# Shaping a minibinder for a Silvanigrellales macro domain

The target was a macro domain-containing protein from Silvanigrellales.

Target sequence: MLFQIVENIFDLYPEAVAHPVNSIGLSHDLLSKKIKRIWPDYYRDYARACLRKHLEPYRCYHYQINALFGTNHIMTMTIRNNWQEKLKQESMRETIQSFIQQCHEQKITTVAIPIIESVPQKWLESEIENEAKKYYHNTLNTVYLFNNC

Starting binder sequence: SNPFDSEDDEDAGVKSTKESLDLSAKGFRLLQEIYNAFDATGDVSEATAEFREFIDKSVAAGGLSERDDRLFEERLQEMLAILAASQ

A model of the two together, with the target as the first chain:
Amino acid sequence: MLFQIVENIFDLYPEAVAHPVNSIGLSHDLLSKKIKRIWPDYYRDYARACLRKHLEPYRCYHYQINALFGTNHIMTMTIRNNWQEKLKQESMRETIQSFIQQCHEQKITTVAIPIIESVPQKWLESEIENEAKKYYHNTLNTVYLFNNC
Amino acid sequence: SNPFDSEDDEDAGVKSTKESLDLSAKGFRLLQEIYNAFDATGDVSEATAEFREFIDKSVAAGGLSERDDRLFEERLQEMLAILAASQ
Repeated sequence: MLFQIVENIFDLYPEAVAHPVNSIGLSHDLLSKKIKRIWPDYYRDYARACLRKHLEPYRCYHYQINALFGTNHIMTMTIRNNWQEKLKQESMRETIQSFIQQCHEQKITTVAIPIIESVPQKWLESEIENEAKKYYHNTLNTVYLFNNC
Repeated sequence: SNPFDSEDDEDAGVKSTKESLDLSAKGFRLLQEIYNAFDATGDVSEATAEFREFIDKSVAAGGLSERDDRLFEERLQEMLAILAASQ
């Protein structure tokens, strides 16, 4: 599996973009602001899902974007229960397991994941690779890592 | 099940799914402004009043359901409890 650090992820139009969130929503980070601007229909559906408590913590959910080209998938990753919870390694592992399962079910080959300050890059890469190996027909072969200024 | 699928049968009396989604997104922004007010000054009273007025007006106009009203009030109380515990 290829892991590559990139800077201008929204100019690359990756097949899939991971959206790390908390289960309540109420996030004001720069990535979420960019996602709201670029994919307003996703953000509205995401906000309603948060309101309705349809997003369980430590899971990954798939959102289909109907575009002729460019990004077709948003992978909503509930890495925290709320915006003040400190990220826990076991919670992140559980989320990665759900994320890889969703990538497999949706036949995703390439995903962009924002760099998370408290998640060591080598640990993340190892967890993704180890989980992907559990799927005989895993399609995920490329992961872009990007800074979420 | 897909958390992003609409379930309109529980939202009887709401005009349009797109309009209710836009109002819900604004409700979330106003909740965020309460958090921003707390972080800046510790005084949430004005932002909380603005949030409640928006939700009440939106329900009265039929843009949000009474279920949405309850959910937004639950979110407010959950947020205020977390903020109180952080002091």

All structures and substitution effects described here were predicted by computation rather than measured.

## The N-terminal loop and the helical face

Round 1 combined p.Pro3Ile/p.Gln32Leu. The binder's Pro3, in the N-terminal loop, rested against target His54, Leu55 and Tyr61, while Gln32 in helix 2 touched target Leu26. The pair likely made a poorer binder than the start, which remained the working design. No reliable pose emerged, and neither substitution could be blamed alone.

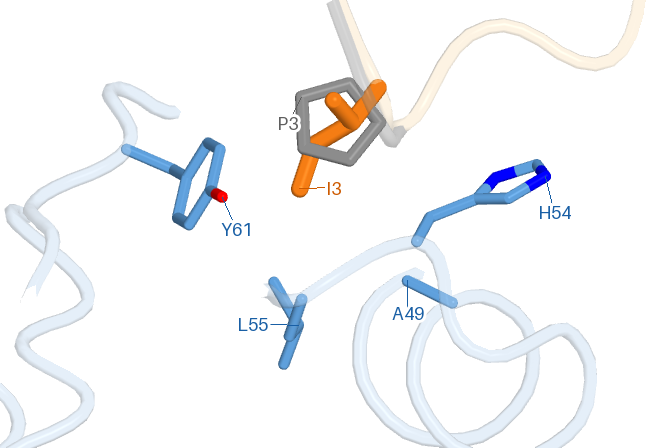
The p.Pro3Ile substitution near target Ala49, His54, Leu55 and Tyr61, with the old side chain gray, the new one orange and target residues blue. The close-ups each come from a single predicted structure, whose polar contacts are dashed; some don't hold up in repeat predictions, and the text doesn't count them.

Round 2 changed the same proline alone, with p.Pro3Asp. The predicted interface was worse than the working design's, and the binder's placement was uncertain. A charged side chain probably suited this largely nonpolar patch less than proline's rigid ring.

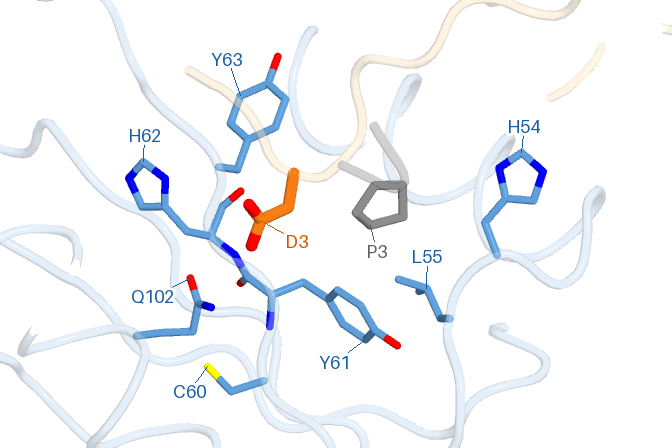
The p.Pro3Asp variant laid onto the earlier pose, near target His54, Leu55 and Tyr61.

Round 3 tried p.Phe72Arg in helix 4, where the phenylalanine lay against target Leu51. Predicted binding was far worse. There was no dependable pose to inspect, but putting a charge beside leucine plausibly spoiled a hydrophobic contact.

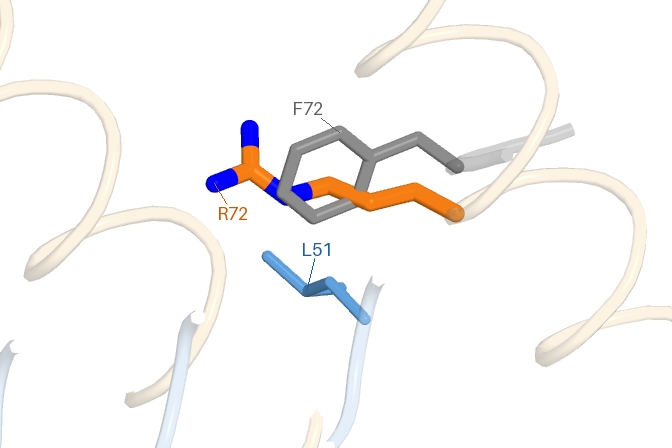
The p.Phe72Arg substitution beside target Leu51.

In round 4, p.Arg75Tyr replaced a helix 4 arginine that hydrogen-bonded to the backbone of target Cys50 and touched the similarly charged Lys53. This was predicted to render the binder less potent, and left its position unresolved. The hydrogen bond may have been worth more than relief from repulsion.

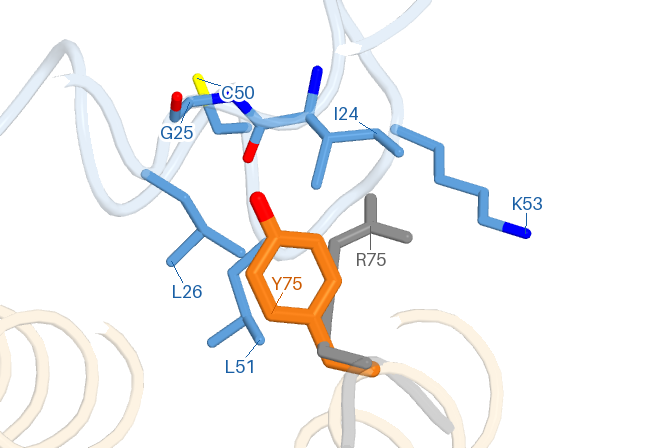
The p.Arg75Tyr variant laid onto the earlier pose, near target Cys50, Leu51 and Lys53.

Round 5 introduced p.Leu21Trp/p.Leu71Phe. Binder Leu21 in helix 2 leaned on target Arg44 and Arg48, and Leu71 in helix 4 on target Leu51 and Arg52. The variant was expected to engage less tightly, and had no trustworthy pose. Either ring may have been too bulky.

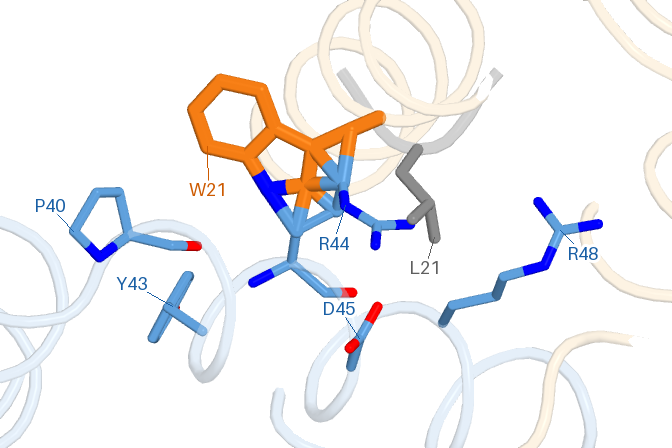
The p.Leu21Trp substitution near target Tyr43, Arg44 and Arg48.

Round 6 changed the same leucines through p.Leu21Val/p.Leu71Tyr. This variant was a weaker predicted binder than the working design, again without clear placement. Both rounds put an aromatic ring at binder position 71, but neither isolated its effect.

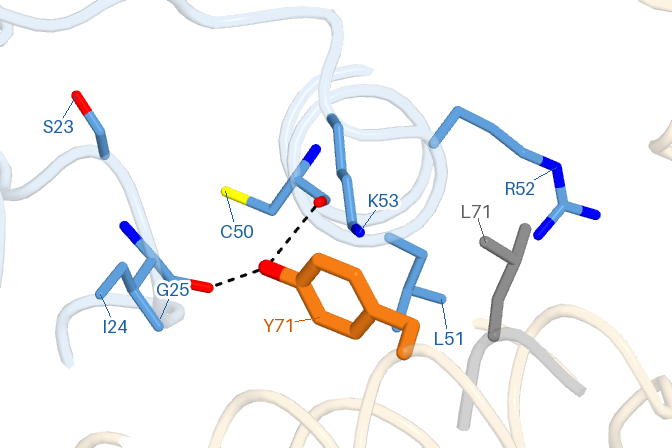
The p.Leu71Tyr substitution near target Leu51, Arg52 and Lys53.

Round 7, p.Pro3Leu/p.Phe72Met, altered the proline beside target His54, Leu55 and Tyr61 and the phenylalanine on target Leu51. The result was likely a poorer binder. Its contacts could not be assigned, but both replacements were nonpolar, suggesting that shape also mattered at one site or both.

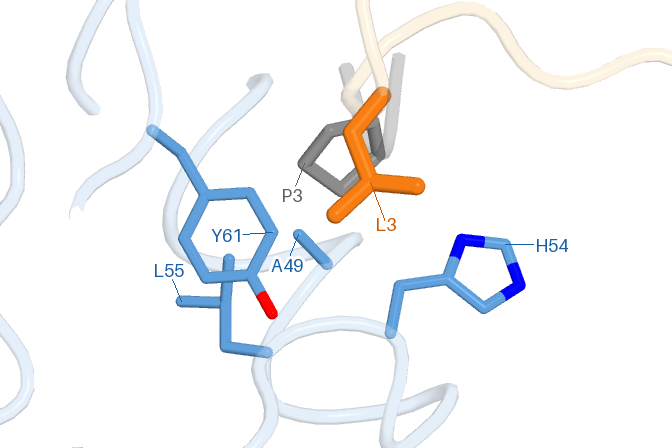
The p.Pro3Leu substitution near target Ala49, His54, Leu55 and Tyr61.

Round 8 tested p.Phe4Met. This loop phenylalanine nestled among target Tyr42, Asp45, Tyr46, Ala49, Tyr61, His62 and Tyr63. The computed interface was worse, so the start remained the working design. No convincing pose formed, and flexible methionine presumably filled this aromatic pocket less well than a flat ring.

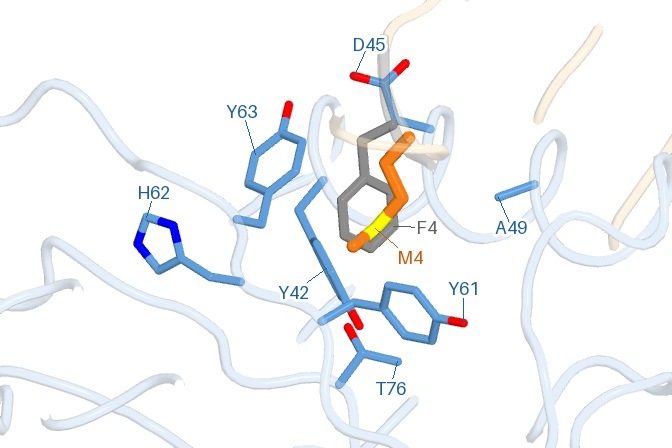
The p.Phe4Met substitution among target Tyr42, Ala49, Tyr61 and Tyr63.

## Around the target's Leu51 and Arg52

Round 9 made p.Ser24Ile in helix 2, where serine only grazed target Leu51. Predicted binding was far better, and the variant became the working design. Ile24 packed against target Ala47 and Leu51, probably covering nonpolar surface that the small, polar serine had left open. Elsewhere, binder Pro3 gained a backbone hydrogen bond to target His54, while binder Leu31 lost touch with target Leu26.

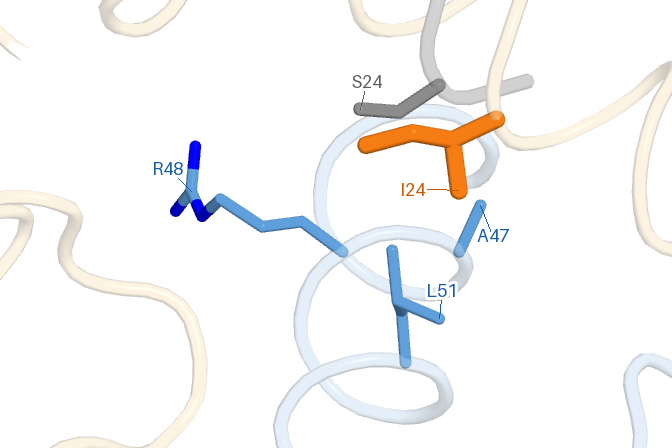
The p.Ser24Ile substitution beside target Ala47, Arg48 and Leu51.

Round 10 applied p.Leu71Asp to the leucine touching target Leu51 and Arg52. It was predicted to make the binder more potent and was carried forward. Asp71 kept the Leu51 contact and formed a salt bridge with Arg52, although binder Asp9 lost its own bridge to that arginine. Complementary charge apparently served this position better than hydrophobic bulk.

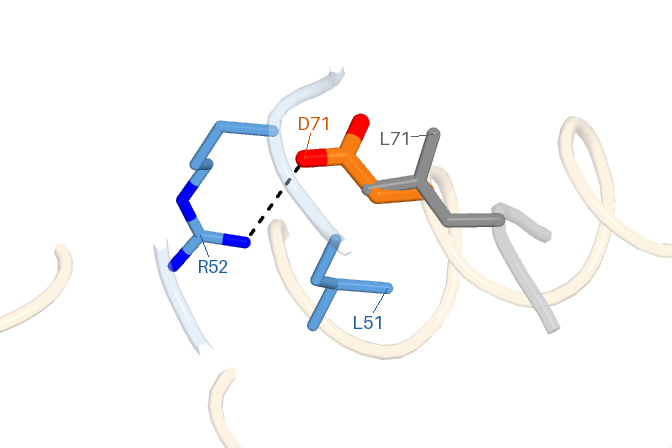
The p.Leu71Asp substitution beside target Leu51 and Arg52.

## The middle of helix 2

In round 11, p.Phe28Asp replaced a ring that contacted target Gly25, Leu26, Cys50 and Leu51. The variant was expected to engage far less tightly and was dropped. It had no reliable pose; aspartate probably left a gap and put a charge against an uncharged surface.

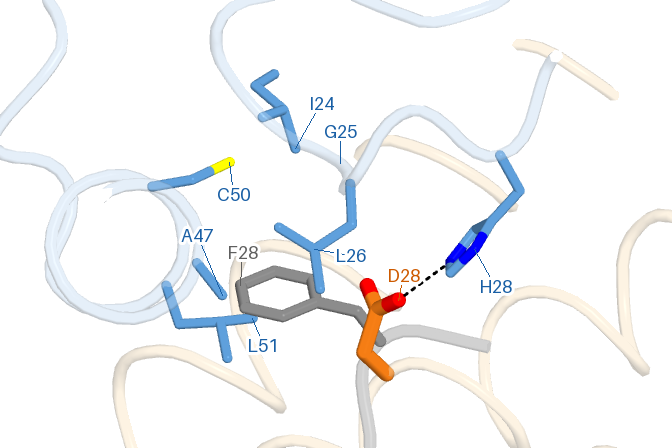
The p.Phe28Asp substitution near target Gly25, Leu26, Cys50 and Leu51.

Round 12 brought p.Arg29Asp to the next position, where arginine touched target His28. This was a stronger predicted binder and became the working design. Asp29 formed a salt bridge with target Lys36, which the arginine had approached in the starting design, so the reversal likely turned an electrostatic mismatch into attraction. Among other shifts, binder Asp22 regained a salt bridge with target Arg44, and binder Pro3 lost its hydrogen bond.

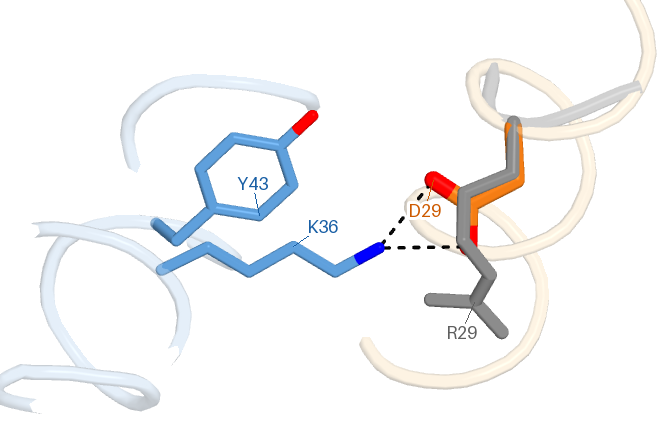
The p.Arg29Asp substitution near target Lys36 and Tyr43, with the old binder laid onto the new pose.

## Along the target helix from Tyr43 to Arg52

Round 13 tried p.Asp5Pro at a loop residue that only brushed target Arg48. The variant was likely on par with the working design and was not kept. Pro5 made no lasting target contact, while binder Gln32 gained a hydrogen bond to the backbone of target Ser27.

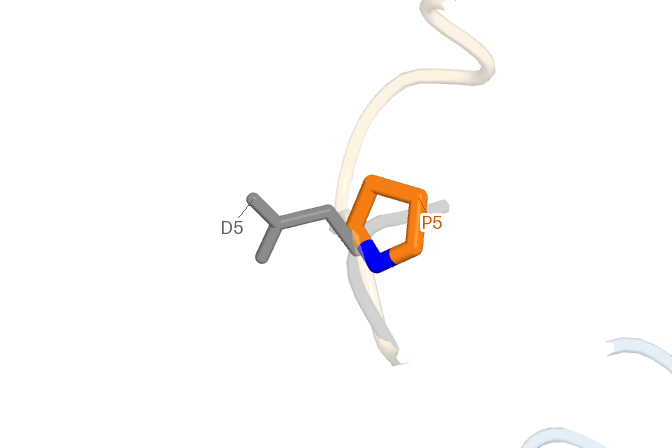
The p.Asp5Pro substitution, with no target residue close enough to draw.

Round 14 replaced the same aspartate through p.Asp5Thr. The modelled interface was about equal to that of the working design, which stayed in place. Thr5 skimmed target Arg48, and the same Gln32 hydrogen bond appeared. Together, the two rounds suggested that this loop side chain contributed little.

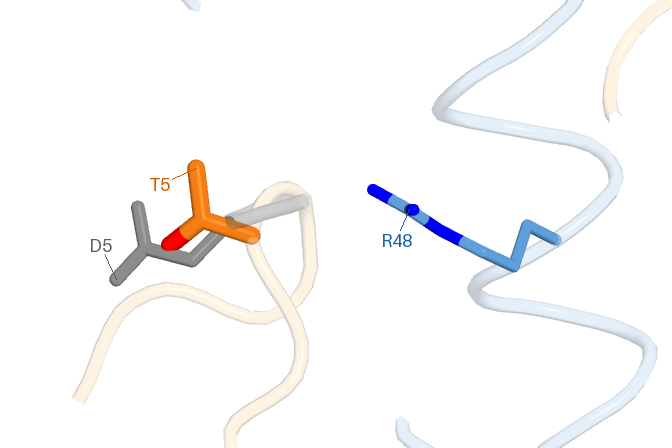
The p.Asp5Thr substitution near target Arg48.

Round 15 returned to the ring on target Leu51 with p.Phe72Val. Computed binding was far worse, and the substitution was discarded. Val72 still touched Leu51, but binder Ile24 lost its contacts with target Ala47 and Leu51, and binder Phe28 picked up new neighbours. Phenylalanine may therefore have braced the whole hydrophobic cluster, consistent with the earlier arginine and methionine variants.

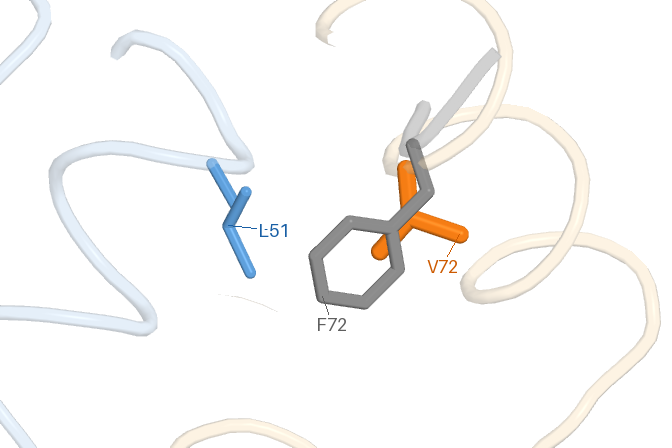
The p.Phe72Val substitution beside target Leu51.

In round 16, p.Arg67Val removed a helix 4 arginine lying against the like-charged target Arg52. The binder was predicted to be neither more nor less potent, so the arginine stayed. Val67 hardly reached Arg52, and lost packing perhaps offset the reduced repulsion.

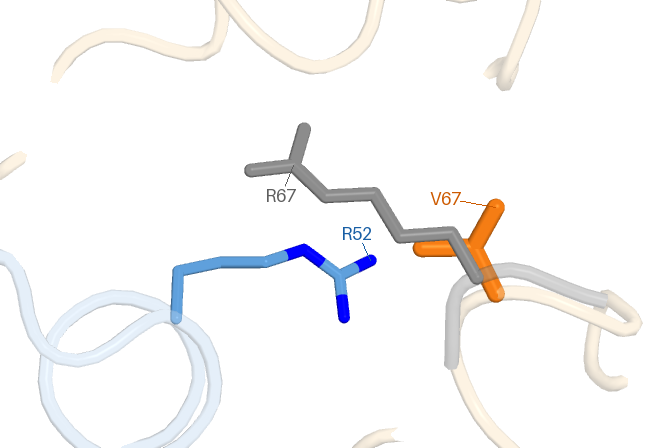
The p.Arg67Val substitution near target Arg52.

Round 17 combined p.Ser16Val/p.Ala25Val. Binder Ser16, in a loop, had no persistent target contact, while Ala25 in helix 2 touched target Tyr43. The variant was expected to engage more tightly, and both substitutions were kept. Val16 packed against target Arg48, and Val25 against target Tyr43 and Arg44. Binder Asp8 gained a salt bridge to Arg48 and, along with Pro3, a hydrogen bond to target His54, while binder Phe28 left target Leu26. Extra packing along the arginine side chains plausibly helped, though neither valine could be credited alone.

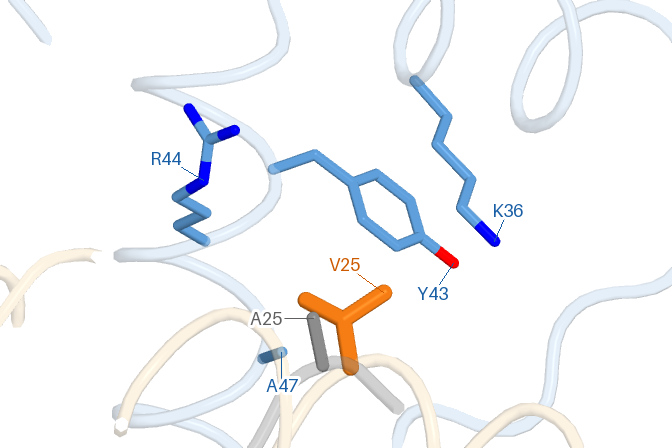
The p.Ala25Val substitution near target Lys36, Tyr43, Arg44 and Ala47.

## The whole interface

The best design carried p.Ser16Val/p.Ser24Ile/p.Ala25Val/p.Arg29Asp/p.Leu71Asp and was predicted to bind far better than the start, with a confidently modelled interface.

Final binder sequence: SNPFDSEDDEDAGVKVTKESLDLIVKGFDLLQEIYNAFDATGDVSEATAEFREFIDKSVAAGGLSERDDRDFEERLQEMLAILAASQ

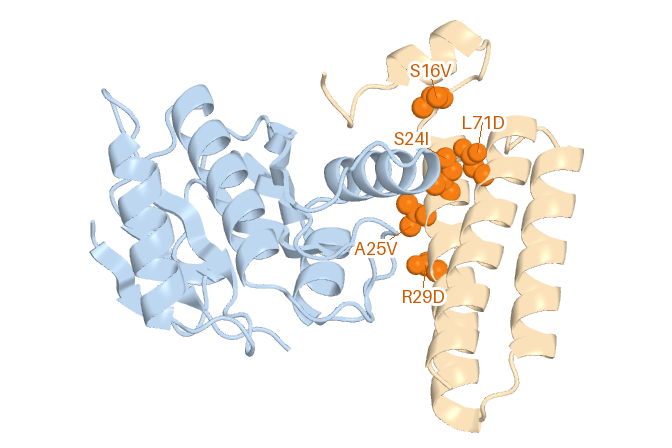
The final complex, with the target pale blue, the binder pale orange and side chains that differ from the start as orange spheres.

The predictions favored a hydrophobic centre around target Leu51, built from isoleucine at binder position 24 and phenylalanines at 28 and 72. They also favored keeping binder Pro3 and Phe4 against the patch around target Tyr61, and binder Arg75 within reach of the target backbone. Around that centre, aspartates at binder positions 29 and 71 suited target Lys36 and Arg52, and valines at 16 and 25 helped as a pair. Binder positions 5 and 67 tolerated the replacements tried.

The predictions argued against aspartate at binder positions 3 and 28, loss of the ring at 4 or 72, tyrosine at 75 and, less certainly, aromatic bulk at 21 or 71. On this positively charged surface, added negative charge paid off where it met a lysine or arginine, while the nonpolar patches called for well-fitted hydrophobic side chains.